# Nanobody variants against MsrB

The target was peptide methionine sulfoxide reductase MsrB.

Target sequence: MSKKNLDHLSEEQRYVTQEKGTEAPFTGELLHNKESGTYQCVCCGADLFSSDTKFDSGTGWPSFYDVMSSTAVKVEVDHSHGMVRQEVLCGSCNAHLGHVFNDGPDPTGLRYCINSLSLEFEKD

Starting nanobody (numbered sequentially, not by an antibody scheme): QLQLVESGGGLVQAGGSMRLSCAASGSIENYLMGWHRQAPGKQRELVAAIADGGAGYDDSVKGRFTISRDNTKNTVYLQMNSLKVEDTAVYYCARAEGEMSLWKYWGQGTQVTVSS

Here is the predicted structure of the unmutated complex.
């Protein structure tokens, strides 16, 4: 586990990453970002998603069909709110990122639906 | 299955206001609710959504449209102010099972026509 230094996080970023909050739809700064680059964990800087896998899901949250590497994220079952969902965590620091669904596009069939507040973008 | 029925559409002059309603046959509390629109020759687009964490709006309607809901009446509203001809579309109410889920239930739509 990498060391967690949270001093750089806003209250909203802490709510999402540390308290498993979900940002309001449409509000994320990275929702419409189409630049080439890497999406990194806002907490620890680990590479999570490539811009190459980002797509418009029509949901109001950033969506990716694949991860940067097999260890970039961890997936855990989430039983909250009477639903069974798969929570996505940063593989390095366990920050809450969002959820993954099996309704995504080719080639993976996966949709990683990720809070913009959990991410930092590094432009190529 | 959940049914959604939109109402309140019609003809309005540019600069005018209109309020759409979406009556649900079941609960909307704790669900993601949204208004989409489809203009002639265009793809359907999400314009406003509301969830437990608050509401969000597409840039094309921000500041002019307000989404709200009354959970006791199972009704979602779209208040549309300062209407423009380009807002002309069929407006659809939708519900997703939860935040971040894809839209699952759709109404039949209500026509909004904004004349110059």
């Amino acid at each position: 586990m990498s060391k967690k230094n949270l001093d750089h996080l806003s209250e909203e970023q802490r709510y999402v990453t540390q308290e498993k909050g979900t940002e309001a739809p449409f509000t994320g700064e990275l929702l419409h970002n189409k630049e080439s680059g890497t999406y990194q964990c806002v907490c620890c800087g680990a590479d999570l998603f490539s811009s190459d896998t980002k797509f418009d899901s029509g949901t109001g949250w950033p969506s990716f069909y694949d991860v940067m590497s097999s260890t970039a994220v961890k997936v855990e079952v989430d039983h909250s709110h009477g639903m069974v969902r798969q929570e996505v965590l940063c593989g390095s620091c366990n920050a809450h990122l969002g959820h993954v669904f099996n309704d995504g596009p080719d080639p993976t069939g996966l949709r990683y639906c990720i809070n913009s507040l959990s991410l930092e973008f590094e432009k190529d | 299955q959940l049914q959604l029925v939109e109402s309140g559409g019609g003809l309005v002059q540019a600069g005018g206001s209109m309020r759409l309603s979406c009556a649900a046959s079941g609960s909307i509390e704790n669900y993601l609710m949204g208004w989409h629109r489809q203009a002639p020759g265009k793809q359907r687009e999400l314009v406003a959504a509301i969830a437990d964490g608050g509401a969000g709006y597409d840039d094309s309607v921000k500041g002019r449209f307000t989404i709200s809901r009354d959970n006791t009446k199972n009704t979602v509203y779209l208040q549309m102010n300062s209407l423009k001809v380009e807002d002309t579309a069929v407006y659809y109410c939708a519900r997703a099972e939860g935040e971040m889920s894809l839209w699952k239930y759709w109404g039949q739509g209500t026509q909004v026509t904004v004349s110059s």

All structures and binding outcomes described here were predicted by computation, and none was measured.

## 1. Mutant p.Glu99Pro

In the starting design, the first incumbent, CDR3 residue Glu99 lay against target Thr22 and Trp61, and its backbone hydrogen-bonded to target Arg85. Proline in its place gave a poorer predicted binder and was discarded. Pro99 kept the Thr22 and Arg85 contacts but left Trp61, and binder Trp103 lost its hydrogen bond to the backbone of target Gly58. Removing glutamate may itself have been costly, and the rigid ring may also have shifted the loop.

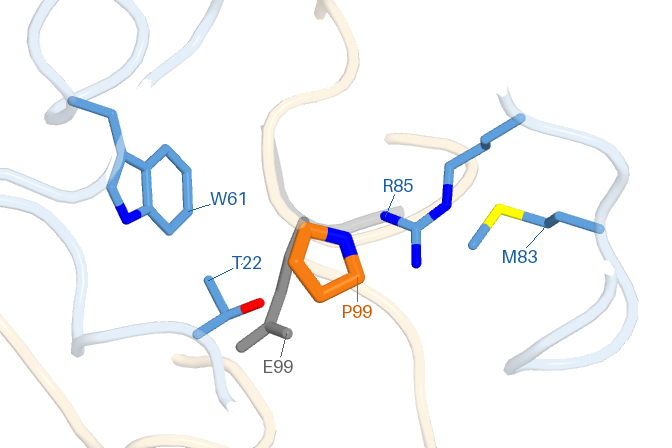
The p.Glu99Pro edit, with the old side chain in gray, the new one in orange, and target Thr22, Trp61, Met83 and Arg85 in blue. Dashes in these pictures mark polar contacts in a single prediction; only those that persist from model to model count as bonds in the text.

## 2. Mutant p.Gly54Asp

Aspartate replaced Gly54 of CDR2, which grazed target Ala24 and Pro25. Predicted binding was essentially unchanged, so the incumbent stayed. Asp54 only brushed Ala24, suggesting that its charge found no partner.

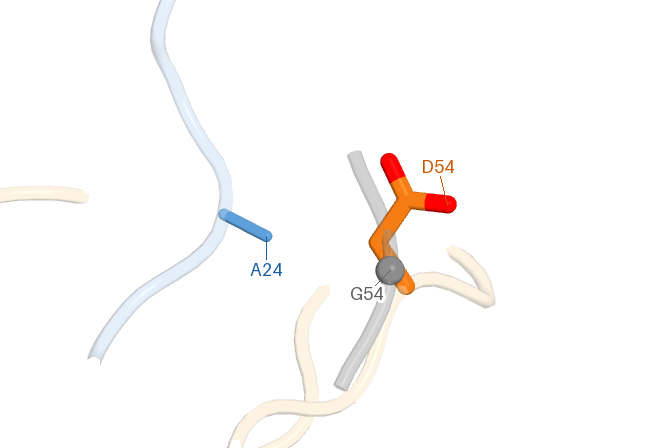
The p.Gly54Asp edit beside target Ala24.

## 3. Mutant p.Met100Leu

Met100 of CDR3 sat in a pocket formed by target Thr22, Trp61, Gly98, Phe101, Cys113, Ile114 and Asn115, with its backbone hydrogen-bonded to target Arg111. Changing it to leucine caused a large predicted loss. Leu100 kept the backbone bond and touched target Trp61, His99, Phe101 and Cys113, while binder Glu99 lost contact with Thr22. Leucine is also hydrophobic and similar in size, so its branched shape probably fitted less well than the flexible chain of methionine.

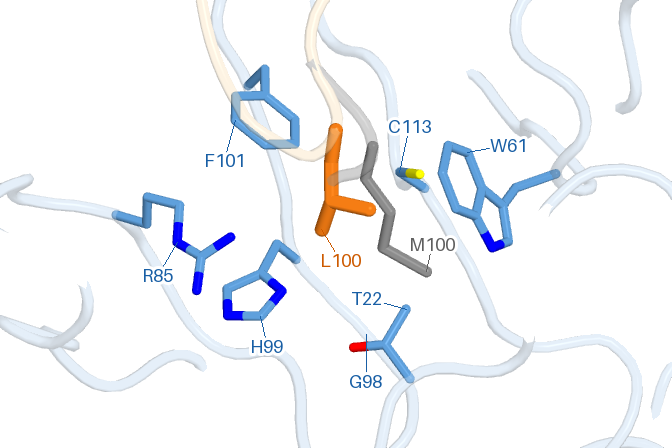
The p.Met100Leu edit among target Thr22, Trp61, His99, Phe101 and Cys113.

## 4. Mutant p.Met100Val

Valine next replaced binder Met100 in the pocket lined by target Trp61, Phe101 and Cys113. The modelled interface deteriorated sharply, and methionine stayed. No reliable binding arrangement emerged, so new contacts could not be assigned. A short side chain that branches next to the backbone may be unable to fill this pocket.

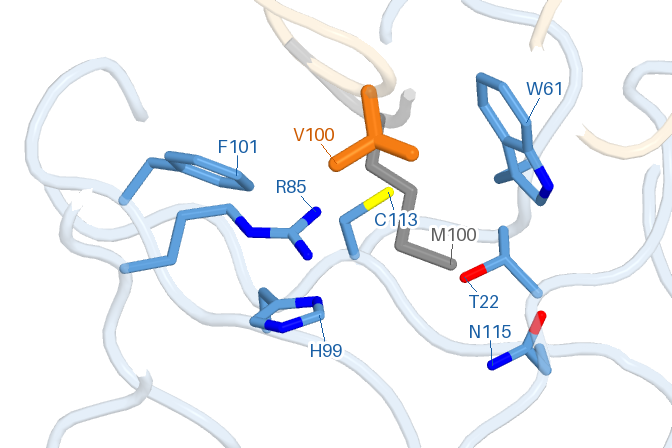
The p.Met100Val edit with target Trp61, Phe101, Cys113 and Asn115.

## 5. Mutant p.Gly98Arg

The binder's Gly98, in CDR3, made only glancing contact with target Met83. Arginine here was computed to be neutral and was not adopted. It hydrogen-bonded to the backbone and side chain of target Ser80 and lay against His81, Met83 and Arg85, while binder Glu97 gained contact with Met83. Repulsion from the nearby positive charge of Arg85 may have offset these additions, or this patch may simply contribute little.

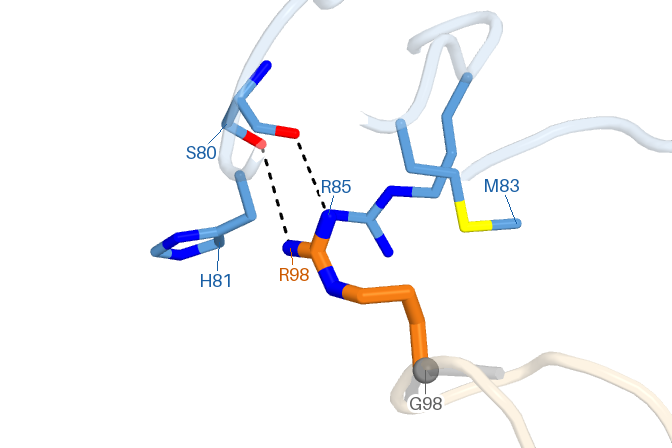
The p.Gly98Arg edit near target Ser80, His81, Met83 and Arg85.

## 6. Mutant p.Ala51Val

Ala51 of CDR2, in light contact with target Pro25, was enlarged to valine. There was no appreciable predicted gain or loss, and alanine remained. Val51 still only skimmed Pro25, so the extra carbons apparently buried little target surface.

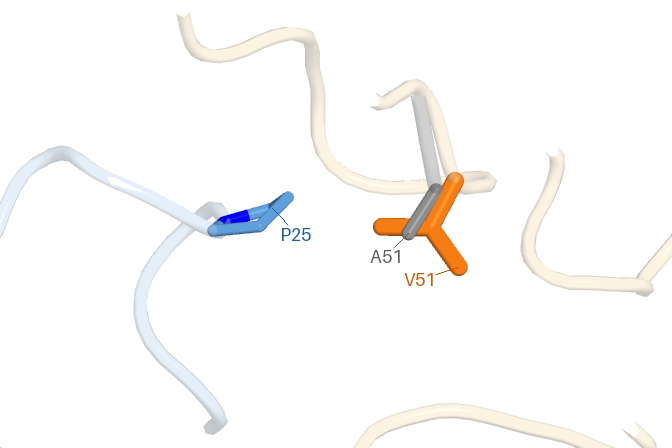
The p.Ala51Val edit beside target Pro25.

## 7. Mutant p.Gly56Tyr

Tyrosine replaced CDR2 residue Gly56, which lay just within reach of target Pro25 and Phe26. The mutant was a far poorer predicted binder and was set aside. It could not be placed on the target with confidence. There may have been no room for an aromatic ring, or the binder may need a backbone conformation that favors glycine.

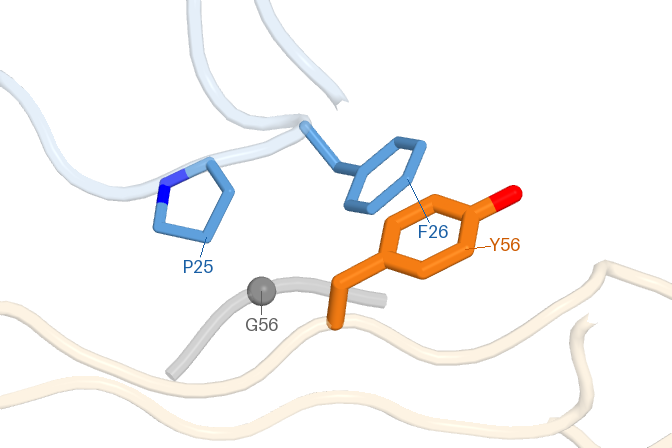
The p.Gly56Tyr edit with target Pro25 and Phe26.

## 8. Mutant p.Gly53Asp

Gly53 of CDR2 scarcely touched target Ala24. With aspartate there, the modelled interface was about as good as before, and the incumbent stood. Asp53 made only faint contact with target Tyr15 and Thr22, and its carboxylate apparently gained no useful interaction.

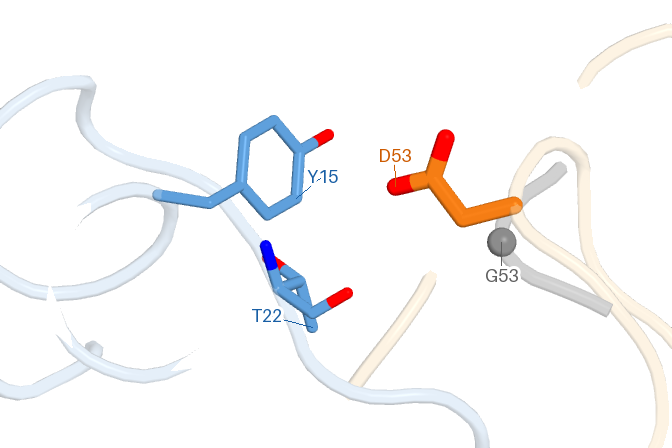
The p.Gly53Asp edit near target Tyr15 and Thr22.

## 9. Mutant p.Gly98Met

Binder Gly98, at the fringe of target Met83, was changed to methionine. Predicted binding held level, and glycine was retained. Met98 rested on target Met83 and Arg85, while binder Met100 lost contact with target Ile114. Since an uncharged side chain also brought no gain, added contact with this patch seemed to be worth little.

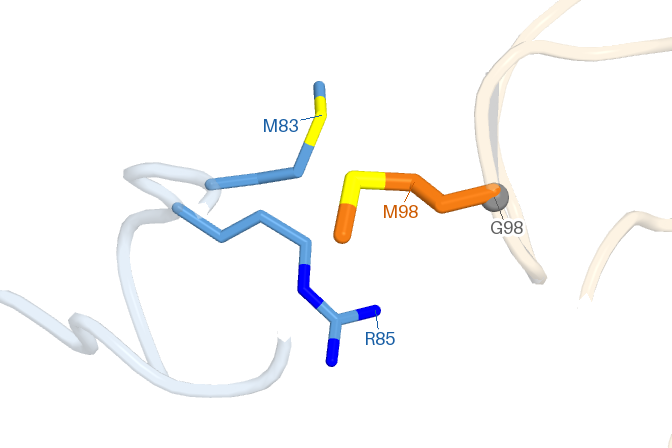
The p.Gly98Met edit beside target Met83 and Arg85.

## 10. Mutant p.Tyr57Trp

Tryptophan replaced Tyr57 of CDR2, which brushed target Phe26. The edit was computed to make little difference and was not kept. Trp57 remained marginal to Phe26, although binder framework residue Leu46 gained contact with target Thr59. The larger ring apparently found no more surface to cover.

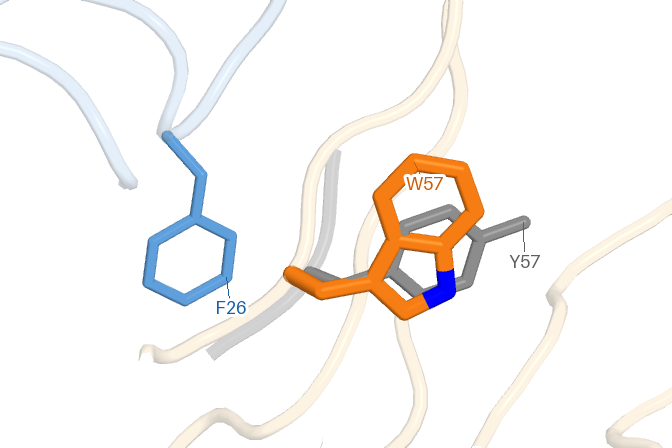
The p.Tyr57Trp edit beside target Phe26.

## 11. Mutant p.Met100Tyr

Binder Met100, enclosed by target residues including Trp61, Phe101 and Cys113, was exchanged for tyrosine. This was computed to be strongly unfavorable and was rejected. Tyr100 nevertheless hydrogen-bonded to target Thr22 and Asn115, touched Thr22, Trp61, His99, Phe101 and Cys113, and kept the backbone bond to Arg111. The new hydrogen bonds probably could not compensate for a broad, rigid ring in a pocket suited to a slender chain.

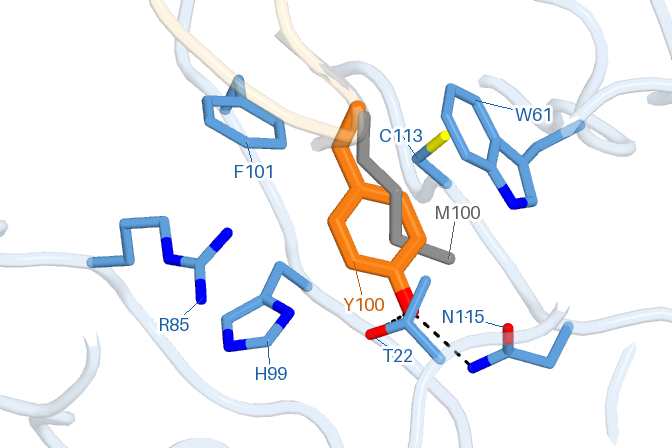
The p.Met100Tyr edit among target Thr22, Trp61, Phe101, Cys113 and Asn115.

## 12. Mutant p.Gly53Phe

Phenylalanine replaced binder Gly53, which had only slight contact with target Ala24. A predicted loss followed, leaving the incumbent in place. Phe53 lay across target Thr22, Glu23 and Ala24, while binder Met100 lost contact with target Asn115. A bulky hydrophobic ring may have suited this partly polar loop poorly.

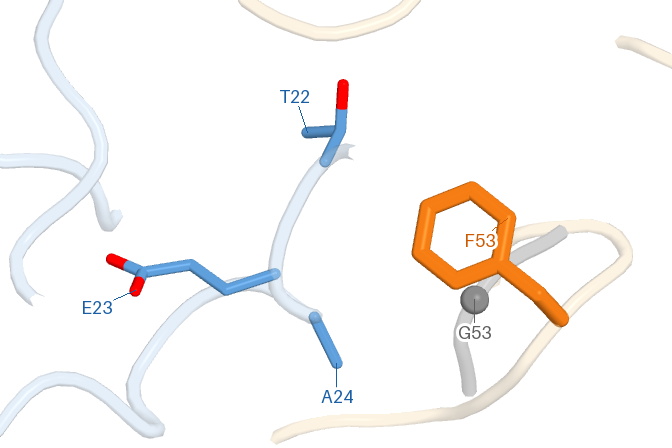
The p.Gly53Phe edit with target Thr22, Glu23 and Ala24.

## 13. Mutant p.Leu32Gly

Leu32 of CDR1, which leaned on target Trp61, was cut back to glycine. The mutant was a comparable predicted binder and was not carried forward. Gly32 made no consistent target contact, and binder Met100 lost its contacts with target Gly98, Ile114 and Asn115. Neither the leucine nor those particular pocket contacts appeared essential.

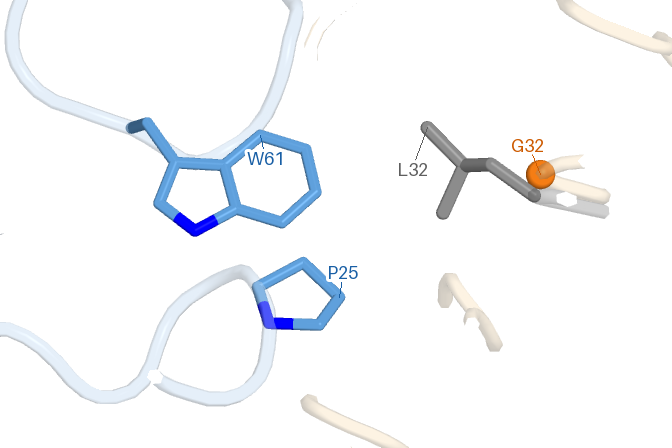
The p.Leu32Gly edit near target Pro25 and Trp61.

## 14. Mutant p.Tyr57Asp

Binder Tyr57, in marginal contact with target Phe26, was changed to aspartate. The modelled interface improved, and this mutant became the incumbent. Asp57 still only grazed Phe26, and binder Leu46 gained contact with target Thr59. That contact had also appeared with the neutral p.Tyr57Trp, so the contacts did not explain the gain.

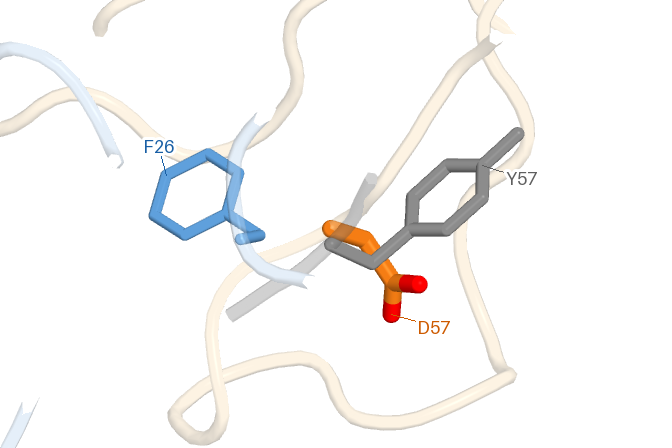
The p.Tyr57Asp edit beside target Phe26.

## 15. Mutant p.Gly53Ser

In the new incumbent, binder Gly53 lightly touched target Thr22 and Ala24. Serine there produced a predicted gain and was carried forward with p.Tyr57Asp. Ser53 hydrogen-bonded to the backbone of target Glu23. Its small size and hydroxyl group probably allowed a bond that neither aspartate nor phenylalanine had made, although those were tried with Tyr57 still present.

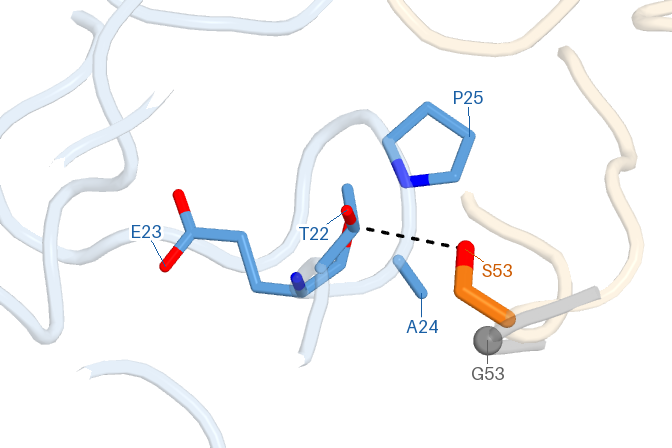
The p.Gly53Ser edit with target Thr22, Glu23, Ala24 and Pro25.

## 16. Mutant p.Leu32Tyr

Tyrosine replaced binder Leu32, which rested against target Trp61. The result was a better predicted binder, making p.Leu32Tyr + p.Gly53Ser + p.Tyr57Asp the incumbent. Tyr32 kept the Trp61 contact, reached target Pro25 and hydrogen-bonded to the backbone of target Thr59. Where leucine had been dispensable, tyrosine probably helped by bridging two target rings and anchoring its hydroxyl.

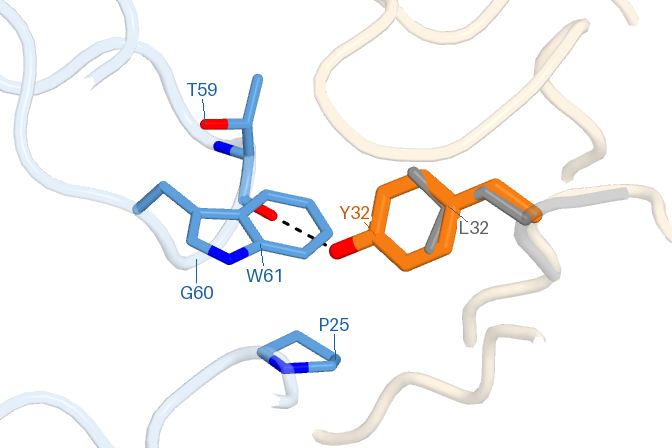
The p.Leu32Tyr edit among target Pro25, Thr59, Gly60 and Trp61.

## 17. Mutant p.Asp57Tyr

Binder Asp57, still at the edge of target Phe26, was returned to tyrosine. Predicted binding hardly moved, so aspartate stayed. Tyr57 skimmed target Pro25 and Phe26, and binder Asp58 lost a hydrogen bond that it made to target His32 in the incumbent. The earlier advantage of Asp57 thus seemed to depend on the rest of the sequence.

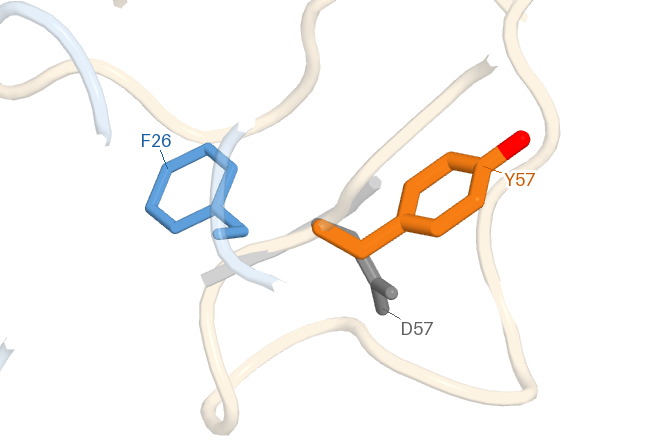
The p.Asp57Tyr edit beside target Phe26.

## 18. Mutant p.Glu99Asn

Asparagine replaced binder Glu99, which contacted target Thr22 and Trp61 and bonded through its backbone to target Arg85. The predicted loss was large, and glutamate was retained. Asn99 preserved all these interactions, so the contacts offered no explanation. Glutamate's length, or its negative charge near Arg85, may have mattered, which would also fit the loss with proline.

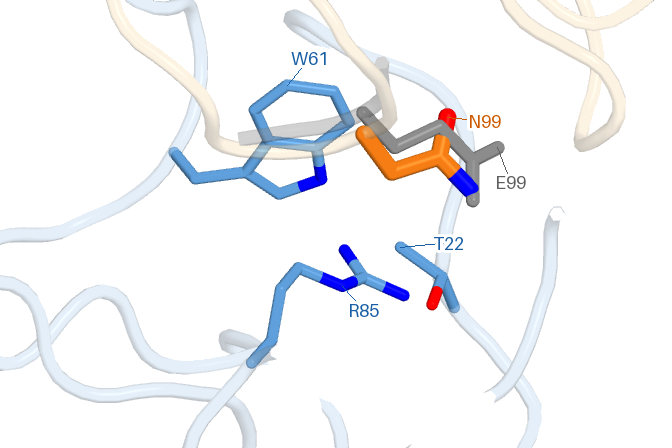
The p.Glu99Asn edit with target Thr22, Trp61 and Arg85.

## 19. Mutant p.Asp58Tyr

Asp58 of CDR2 lay against target Phe26 and hydrogen-bonded to target His32. With tyrosine in its place, the modelled interface deteriorated greatly, and the edit was dropped. Tyr58 touched both residues without the hydrogen bond, and binder Ser53 lost its bond to target Glu23. Losing the His32 bond had been tolerated in mutant 17, so displacement of CDR2 by the ring, or removal of the charge, seemed a likelier cause.

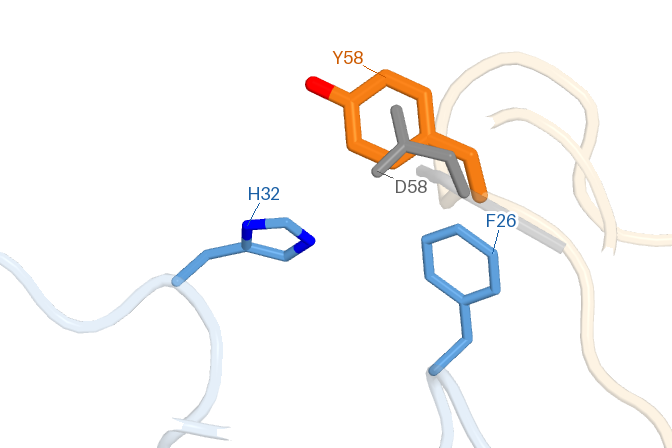
The p.Asp58Tyr edit beside target Phe26 and His32.

## What the predictions favored against MsrB

The best design was p.Leu32Tyr + p.Gly53Ser + p.Tyr57Asp, a far better predicted binder than the start, with a confidently modelled interface.

Final sequence: QLQLVESGGGLVQAGGSMRLSCAASGSIENYYMGWHRQAPGKQRELVAAIADSGAGDDDSVKGRFTISRDNTKNTVYLQMNSLKVEDTAVYYCARAEGEMSLWKYWGQGTQVTVSS

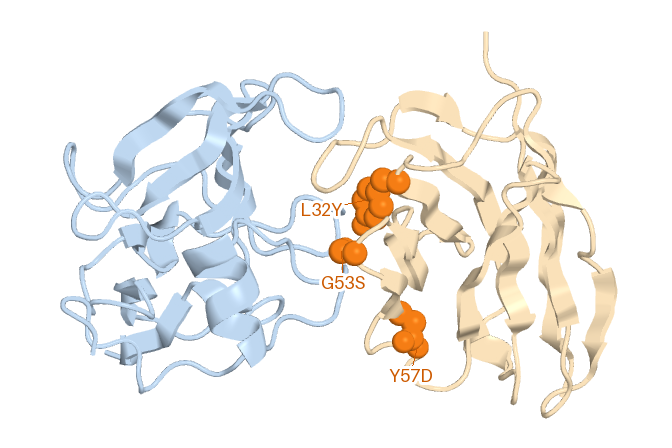
The whole final complex, with the target in pale blue, the binder in pale orange and the side chains that differ from the start as orange spheres.

In CDR3, the predictions favored a slender, flexible methionine at position 100, seated among target Trp61, Phe101 and Cys113, and glutamate at 99. Around this core they favored an aromatic ring bearing a hydroxyl at binder position 32, a small hydrogen-bond donor at 53, glycine at 56 and aspartate at 58. Both Tyr32 and Ser53 bonded to the backbone of target loops, whereas the benefit of Asp57 depended on context.

Other binder contacts were present but never varied: Leu46 with target Phe26 and Thr59, Ala49 with target Pro25, Leu102 with target Asp103 and Arg111, and Trp103 with the backbone of target Gly58.

The predictions argued against branched or aromatic residues at binder position 100, proline or asparagine at 99, and large rings at 53, 56 and 58. The edits tried at 51, 54 and 98 made little difference. Extra contact alone was a poor guide to predicted binding, which appeared to depend more on side chains whose shape and polarity matched their site.